# Refining a minibinder against the YafL NlpC/P60 domain

The starting design was an 89-residue helical minibinder that laid its first two helices across a loop-rich surface of the NlpC/P60 domain of YafL, a probable endopeptidase from Escherichia coli. All structures and outcomes here were computed, and none was checked by experiment.

Target sequence: HNITEVAIHRLEQQLGKPYVWGGTRPDKGFDCSGLVFYAYNKILEAKLPRTANEMYHYRRATIVANNDLRRGDLLFFHIHSREIADHMGVYLGDGQFIESPRTGETIRISRLAEPFWQDHFLGARRIL

Starting binder sequence: DAEVISKIWRALQRFKEEVHEEDLNEEDLDYLIEVGGEIVKELEKGVSPEEFLRFLERLLREIPGREERERRARRLLRRLIRRVRRAIQ

Backbone model:
Amino acid sequence: HNITEVAIHRLEQQLGKPYVWGGTRPDKGFDCSGLVFYAYNKILEAKLPRTANEMYHYRRATIVANNDLRRGDLLFFHIHSREIADHMGVYLGDGQFIESPRTGETIRISRLAEPFWQDHFLGARRIL
Amino acid sequence: DAEVISKIWRALQRFKEEVHEEDLNEEDLDYLIEVGGEIVKELEKGVSPEEFLRFLERLLREIPGREERERRARRLLRRLIRRVRRAIQ
């Protein structure tokens, strides 16, 4: 069966929940990587590491070219630093991704084509 | 300086790794997450690196260290302070 759709379902159940720095729990909220950590590590044999930058450099993940994005691919961004993946989300198809954005905001679906995301995009990884 | 700020955000990712490496129950982990959230909120105000360092040093003095979670918070905060000092120098 499609393990990717199971992971995406777990992510979508978190829509509207608050961003919480360091968070990994549905009842409290999630940061960007905490959301992915929660949704994916229930399913994966080899667990993802905790931070966005660790996930970006995770040896078990396949590097994905920008024109090859598929549902469940991890998208990485550099928001606060020039060279570190400090933000991430999960591609849903059709130019959309789910993310836990920042303090004061909630988990939402964003569009990769928006200039802000284009300007900060580092690359994509596939683990599923 | 943009380079210094980037190094500070890198130190905060390391701090997050260290928090999640502690073998703590949910309540004590929530305490460390709350401490980290306050730290990130301060940096998000756009303070200078030197002001941020002074904030961290003040925060360290405010954590009493009587409980295990407080001792762990103090230990991790000292590591963060050292990294921030190095980034500034």

On helix 1, binder Ser6, Trp9, Arg10 and Gln13 followed the target loop from His80 to Ala85. Farther along, binder Lys16 paired with target Asp31, and binder His20 met target Gly22 and Arg50. Target Trp21 lay against both helices, touching binder Phe15, Lys16, Ile33 and Val40, while acidic residues on helix 2 reached target Arg25 and Lys28.

## 1. R10A

R10A made the design a better predicted binder. On helix 1, Arg10 had formed a salt bridge with target Glu83 and rested against target Ile84; alanine kept only the Ile84 contact. Nearby, the backbone of binder Ser6 gained a hydrogen bond to target Ser81, and binder Gln13 gained bonds to target Thr51 and the Ala52 backbone. The smaller side chain may have let the helix settle more favorably. This variant became the current lead.

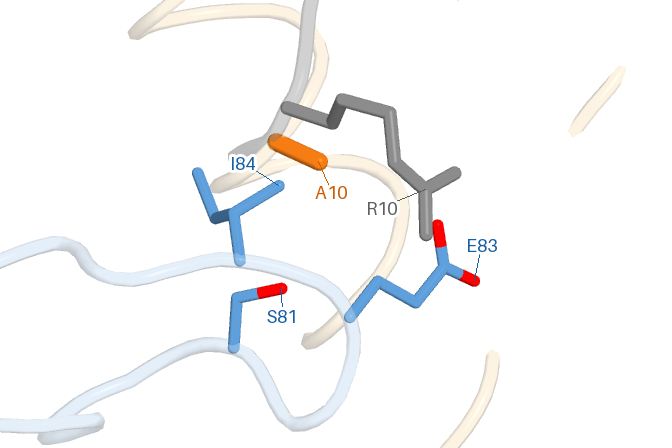
R10A, with the old side chain in gray, the new one in orange, and target Ser81, Glu83 and Ile84 in blue. Dashes in these pictures mark polar contacts in a single prediction; the text follows the consensus of the predictions, so the two can differ.

## 2. I33F

With I33F on helix 2, the variant was a poorer predicted binder than the current lead. Phenylalanine touched target Trp21 and Gly22 just as isoleucine had. Elsewhere, binder His20 lost its hydrogen bond to target Arg50, and binder Lys41 left target Thr103. The ring may have shifted the interface without finding new partners of its own.

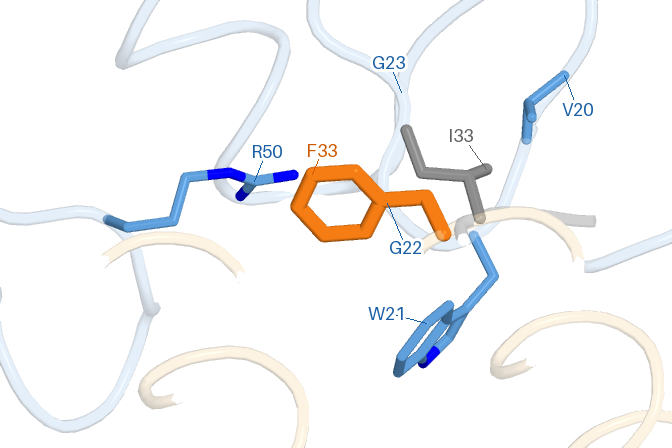
I33F beside target Val20, Trp21, Gly22, Gly23 and Arg50.

## 3. S6E+V40F

S6E+V40F yielded a poorer predicted binder. Binder Ser6 had hydrogen-bonded to target Ser81 and the Arg82 backbone, whereas glutamate leaned on Ser81 and formed a salt bridge with Arg82. On helix 2, Phe40 kept valine's contact with target Trp21 and added Tyr19. Losing the serine's bonds may have outweighed these gains, although neither substitution was tested alone.

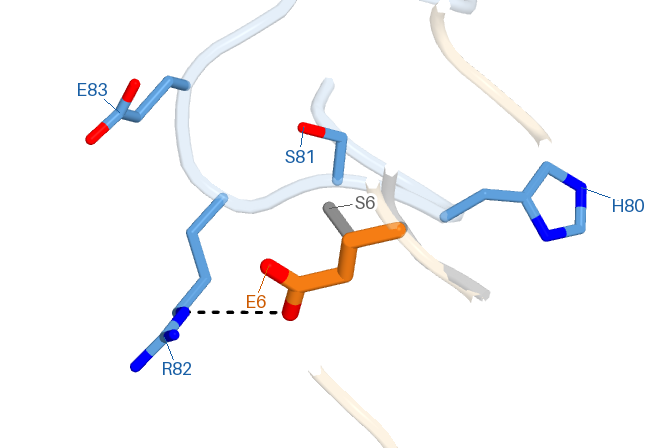
S6E with target His80, Ser81, Arg82 and Glu83.

## 4. K7R+K16L

Predicted binding was about the same after K7R+K16L, so the current lead stood. Binder Lys7 had only grazed target Glu83, and arginine found no lasting partner. Binder Leu16 gave up the salt bridge to target Asp31 but lay against target Trp21, Gly22, Arg50 and Thr51. It also removed a positive charge from beside Arg50, so better packing and less repulsion may have offset the lost bridge.

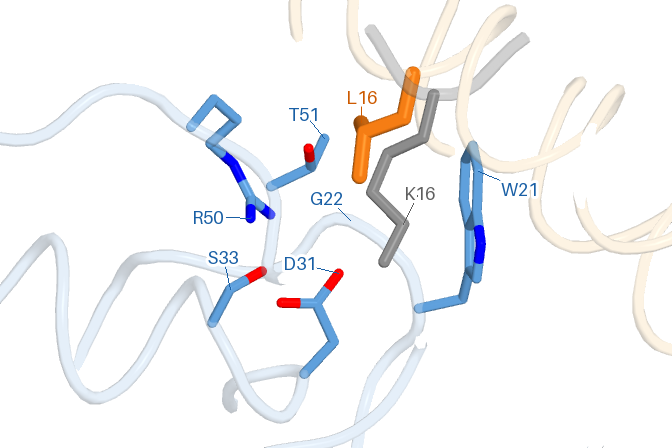
K16L among target Trp21, Gly22, Asp31, Arg50 and Thr51.

## 5. W9R

W9R produced a far poorer predicted binder. Arginine on helix 1 still touched target His80, as tryptophan had, but binder Ser6 lost its hydrogen bonds to target Ser81 and Arg82. A flexible, charged chain probably supported this loop less well than the broad indole ring.

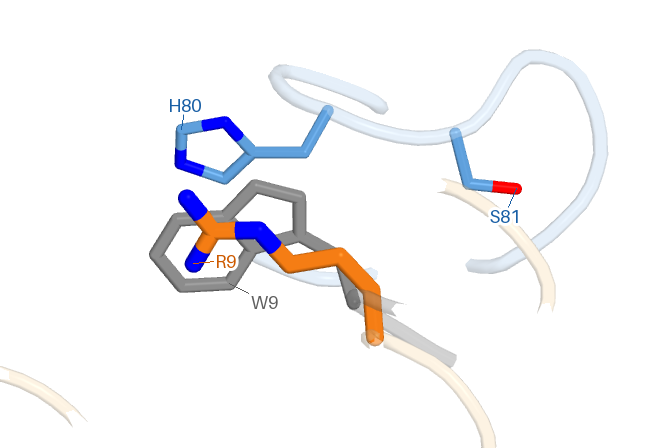
W9R next to target His80 and Ser81.

## 6. G36F+G37Y

The G36F+G37Y variant was a far poorer predicted binder. Both helix 2 glycines had been at the edge of contact with target Trp21. The variant could not be placed reliably on the target, so its contacts offered no explanation. There may simply have been no room for one or both rings.

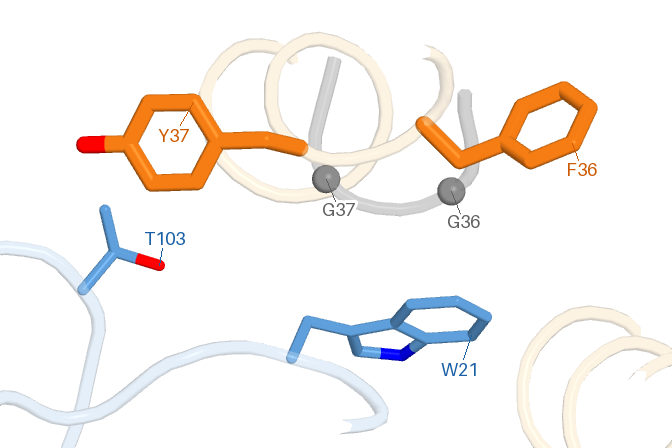
G36F+G37Y with target Trp21 and Thr103.

## 7. F15W+E26W

A poorer predicted binder came from F15W+E26W. On helix 1, Trp15 met target Trp21 as phenylalanine had, and on helix 2, position 26 only brushed target Arg25 before and after. Neither large ring gained a partner, while binder Ser6 and Gln13 each lost a hydrogen bond, to target Ser81 and Ala85 respectively. The cost could not be assigned to either substitution.

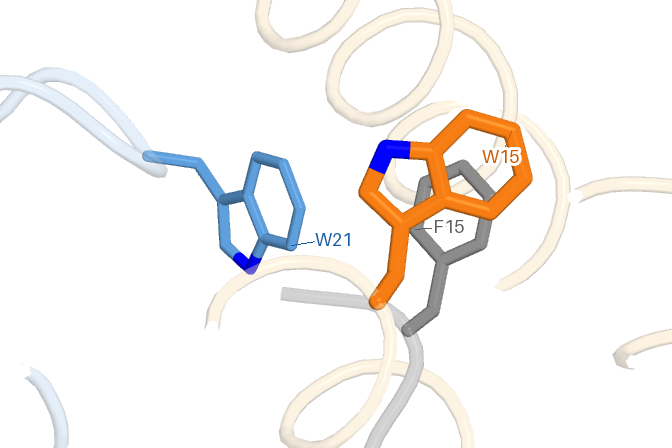
F15W beside target Trp21.

## 8. W9Y

W9Y left the design a poorer predicted binder. Tyrosine preserved the contact with target His80, and the scattered changes elsewhere did not clearly explain the decline. The loss was smaller than with arginine, suggesting that an aromatic ring suited binder position 9 and that the larger indole suited it best.

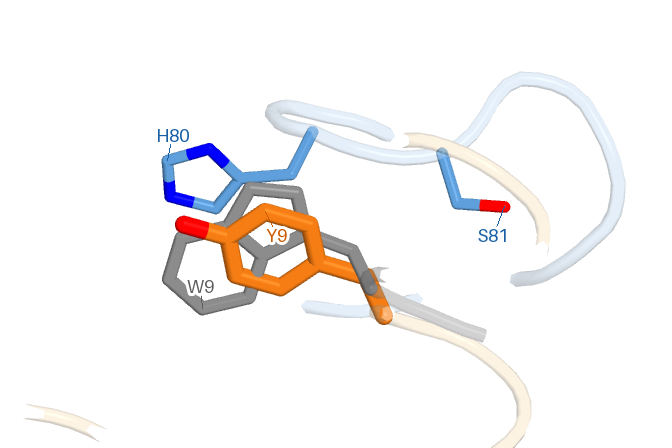
W9Y facing target His80 and Ser81.

## 9. K16V

K16V resulted in a far poorer predicted binder. Valine touched target Trp21, Arg50 and Thr51 but could not replace lysine's salt bridge to target Asp31. Binder Ser6 also lost hydrogen bonds, and binder Ala10 left target Ile84. Since the leucine variant had tolerated losing the same bridge, shape probably mattered too: valine is shorter, branches at its beta carbon and is less comfortable in a helix.

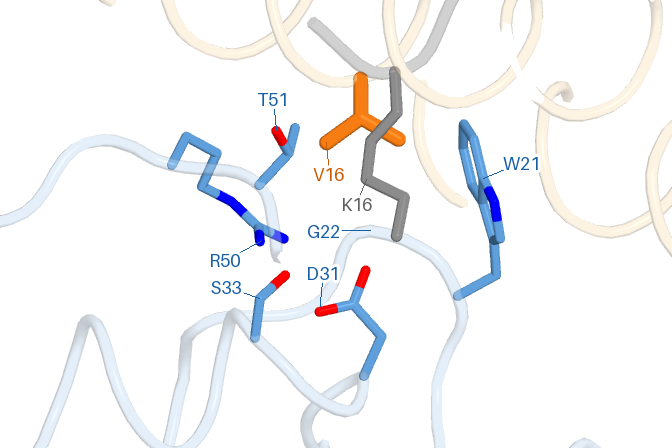
K16V amid target Trp21, Asp31, Arg50 and Thr51.

## 10. A10F

Introducing A10F gave a poorer predicted binder. Like alanine, the ring contacted only target Ile84. Meanwhile, hydrogen bonds gained with R10A disappeared, including those from the binder Ser6 backbone to target Ser81 and from binder Gln13 to target Thr51. Bulk here seemed to disturb the neighboring polar contacts.

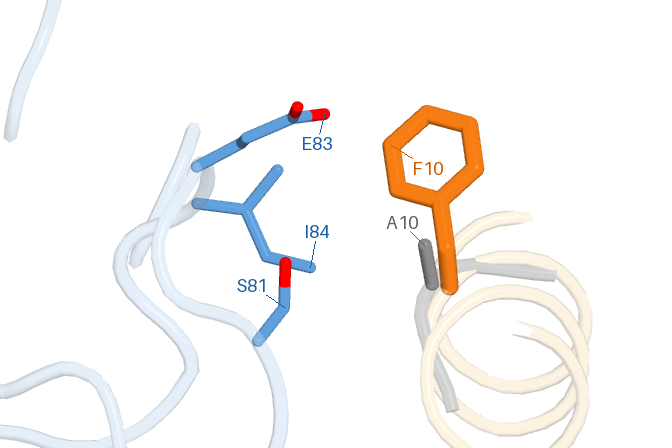
A10F near target Ser81, Glu83 and Ile84.

## 11. H20F+L32F

H20F+L32F was a better predicted binder and became the current lead, with R10A retained. On helix 1, His20 had hydrogen-bonded to target Arg50 and the Gly22 backbone; phenylalanine lay against both without those bonds. An aromatic face can sit well on a glycine backbone or an arginine side chain. Binder position 32 remained only marginally in touch with target Trp21. The contacts therefore pointed toward Phe20, but no variant separated the two substitutions.

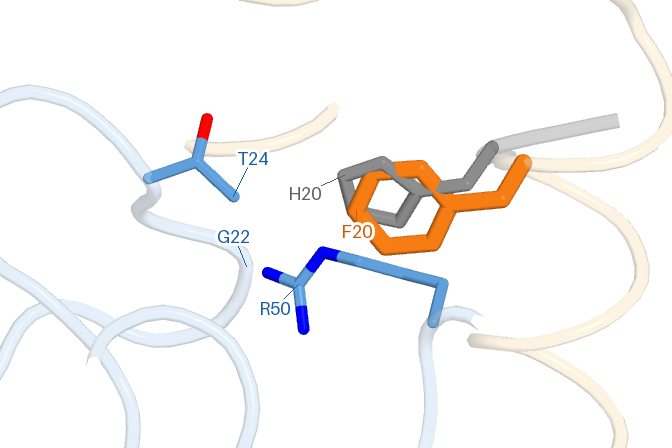
H20F with target Gly22, Thr24 and Arg50.

## 12. S6W+K16I

S6W+K16I turned the current lead into a far poorer predicted binder. Binder Trp6 rested on target Ser81 and Arg82 without serine's hydrogen bonds. Binder Ile16 kept target Trp21 but lost Thr51 and the Asp31 salt bridge. Either could have been responsible, as earlier variants had suffered on replacing Ser6 or placing a beta-branched residue at position 16.

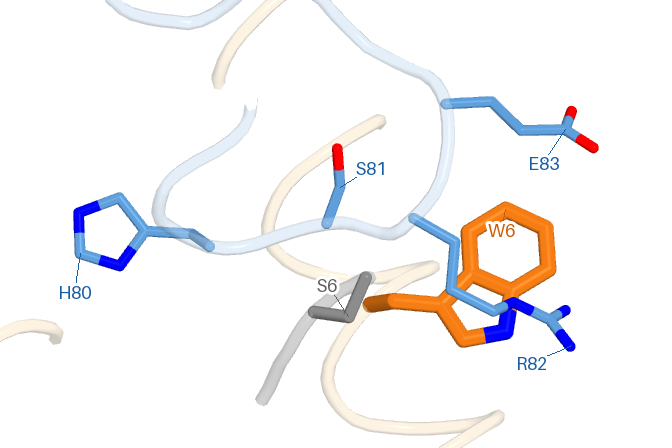
S6W alongside target His80, Ser81, Arg82 and Glu83.

## 13. E62K

E62K made no appreciable difference to predicted binding and was not kept. Neither glutamate nor lysine at this helix 3 position held a steady contact with the target, which probably explains why reversing the charge mattered so little.

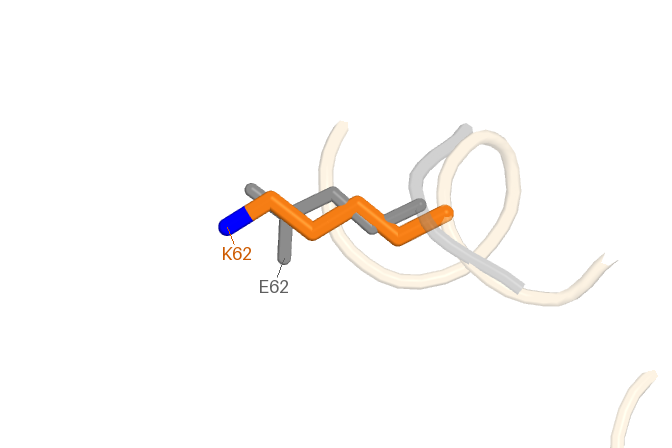
E62K, with no target residue close enough to be drawn.

## 14. V40E

With V40E, the design became a better predicted binder, and this variant took over as the current lead. Valine on helix 2 had touched only target Trp21. Glutamate kept that contact, lay against target Tyr19 and hydrogen-bonded to both Tyr19 and target Thr103. Its methylene groups apparently supplied the packing while its carboxylate reached polar partners, which the phenylalanine tried earlier could not bond with.

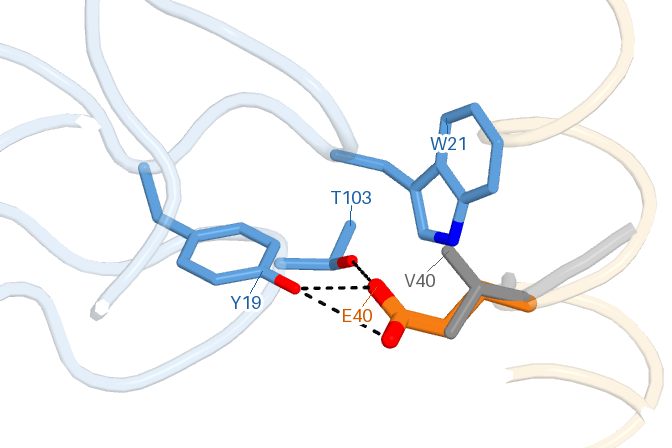
V40E among target Tyr19, Trp21 and Thr103.

## 15. F15L+I33W

F15L+I33W was a comparable predicted binder and was not carried forward. Binder Leu15 maintained the contact with target Trp21. Binder Ile33 had by now touched only target Gly22, whereas tryptophan spread over target Val20, Gly22, Gly23, Arg25 and Lys28 and hydrogen-bonded to the Gly22 backbone. However, binder Phe20 left Gly22, and binder Glu26 lost its salt bridge to Arg25. The gains and losses may have cancelled.

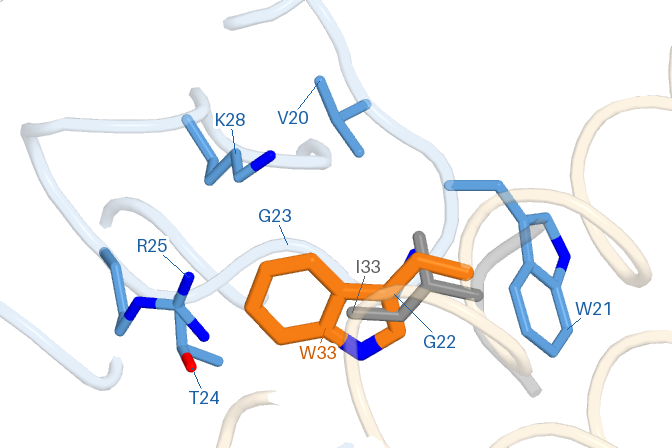
I33W with target Val20 through Arg25 and Lys28.

## 16. A10R+E17Y

After A10R+E17Y, predicted binding stayed roughly level, and the current lead remained. Restored binder Arg10 kept target Ile84, regained the Glu83 salt bridge and hydrogen-bonded to target Ser81, but binder Ser6 lost its bonds to Ser81 and target Arg82. Binder Tyr17 removed a like-charge pairing with target Glu54 while giving up glutamate's hydrogen bond to target Thr51. Both substitutions appeared to involve trade-offs, and one may have masked the other.

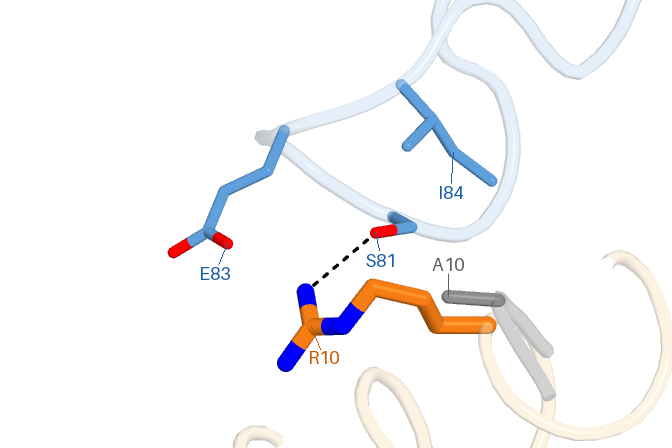
A10R beside target Ser81, Glu83 and Ile84.

## The final design and what the target favors

The best design was variant 14, carrying R10A+H20F+L32F+V40E. It was a far better predicted binder than the starting design, with a confidently modelled interface.

Final binder sequence: DAEVISKIWAALQRFKEEVFEEDLNEEDLDYFIEVGGEIEKELEKGVSPEEFLRFLERLLREIPGREERERRARRLLRRLIRRVRRAIQ

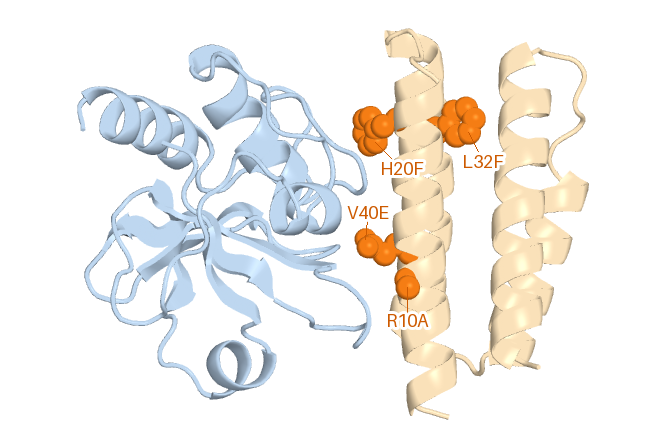
The final complex, with the target in pale blue, the binder in pale orange, and side chains that differ from the start as orange spheres.

Along the target loop from His80 to Ala85, the predictions favored a hydrogen-bonding serine at binder position 6, tryptophan at 9 and a small alanine at 10. Binder Gln13, never varied, added bonds to the target backbone.

Around target Trp21, they favored hydrophobic side chains at binder positions 15 and 33, with Lys16 reaching target Asp31; leucine at 16 was tolerated in a paired variant. Binder position 40 did best with glutamate, which combined packing with hydrogen bonds to target Tyr19 and Thr103. Binder Phe20, introduced together with Phe32, covered target Gly22, Thr24 and Arg50, while acidic binder Glu26 and Asp30 complemented target Arg25 and Lys28.

On the binder, the predictions argued against replacing Trp9, putting valine at 16, or placing phenylalanine at 10 or 33. Paired variants also cautioned against larger residues at 6, isoleucine at 16 and aromatic rings at 36 and 37. Overall, they favored side chains that preserved the neighboring hydrogen bonds over those that merely added bulk.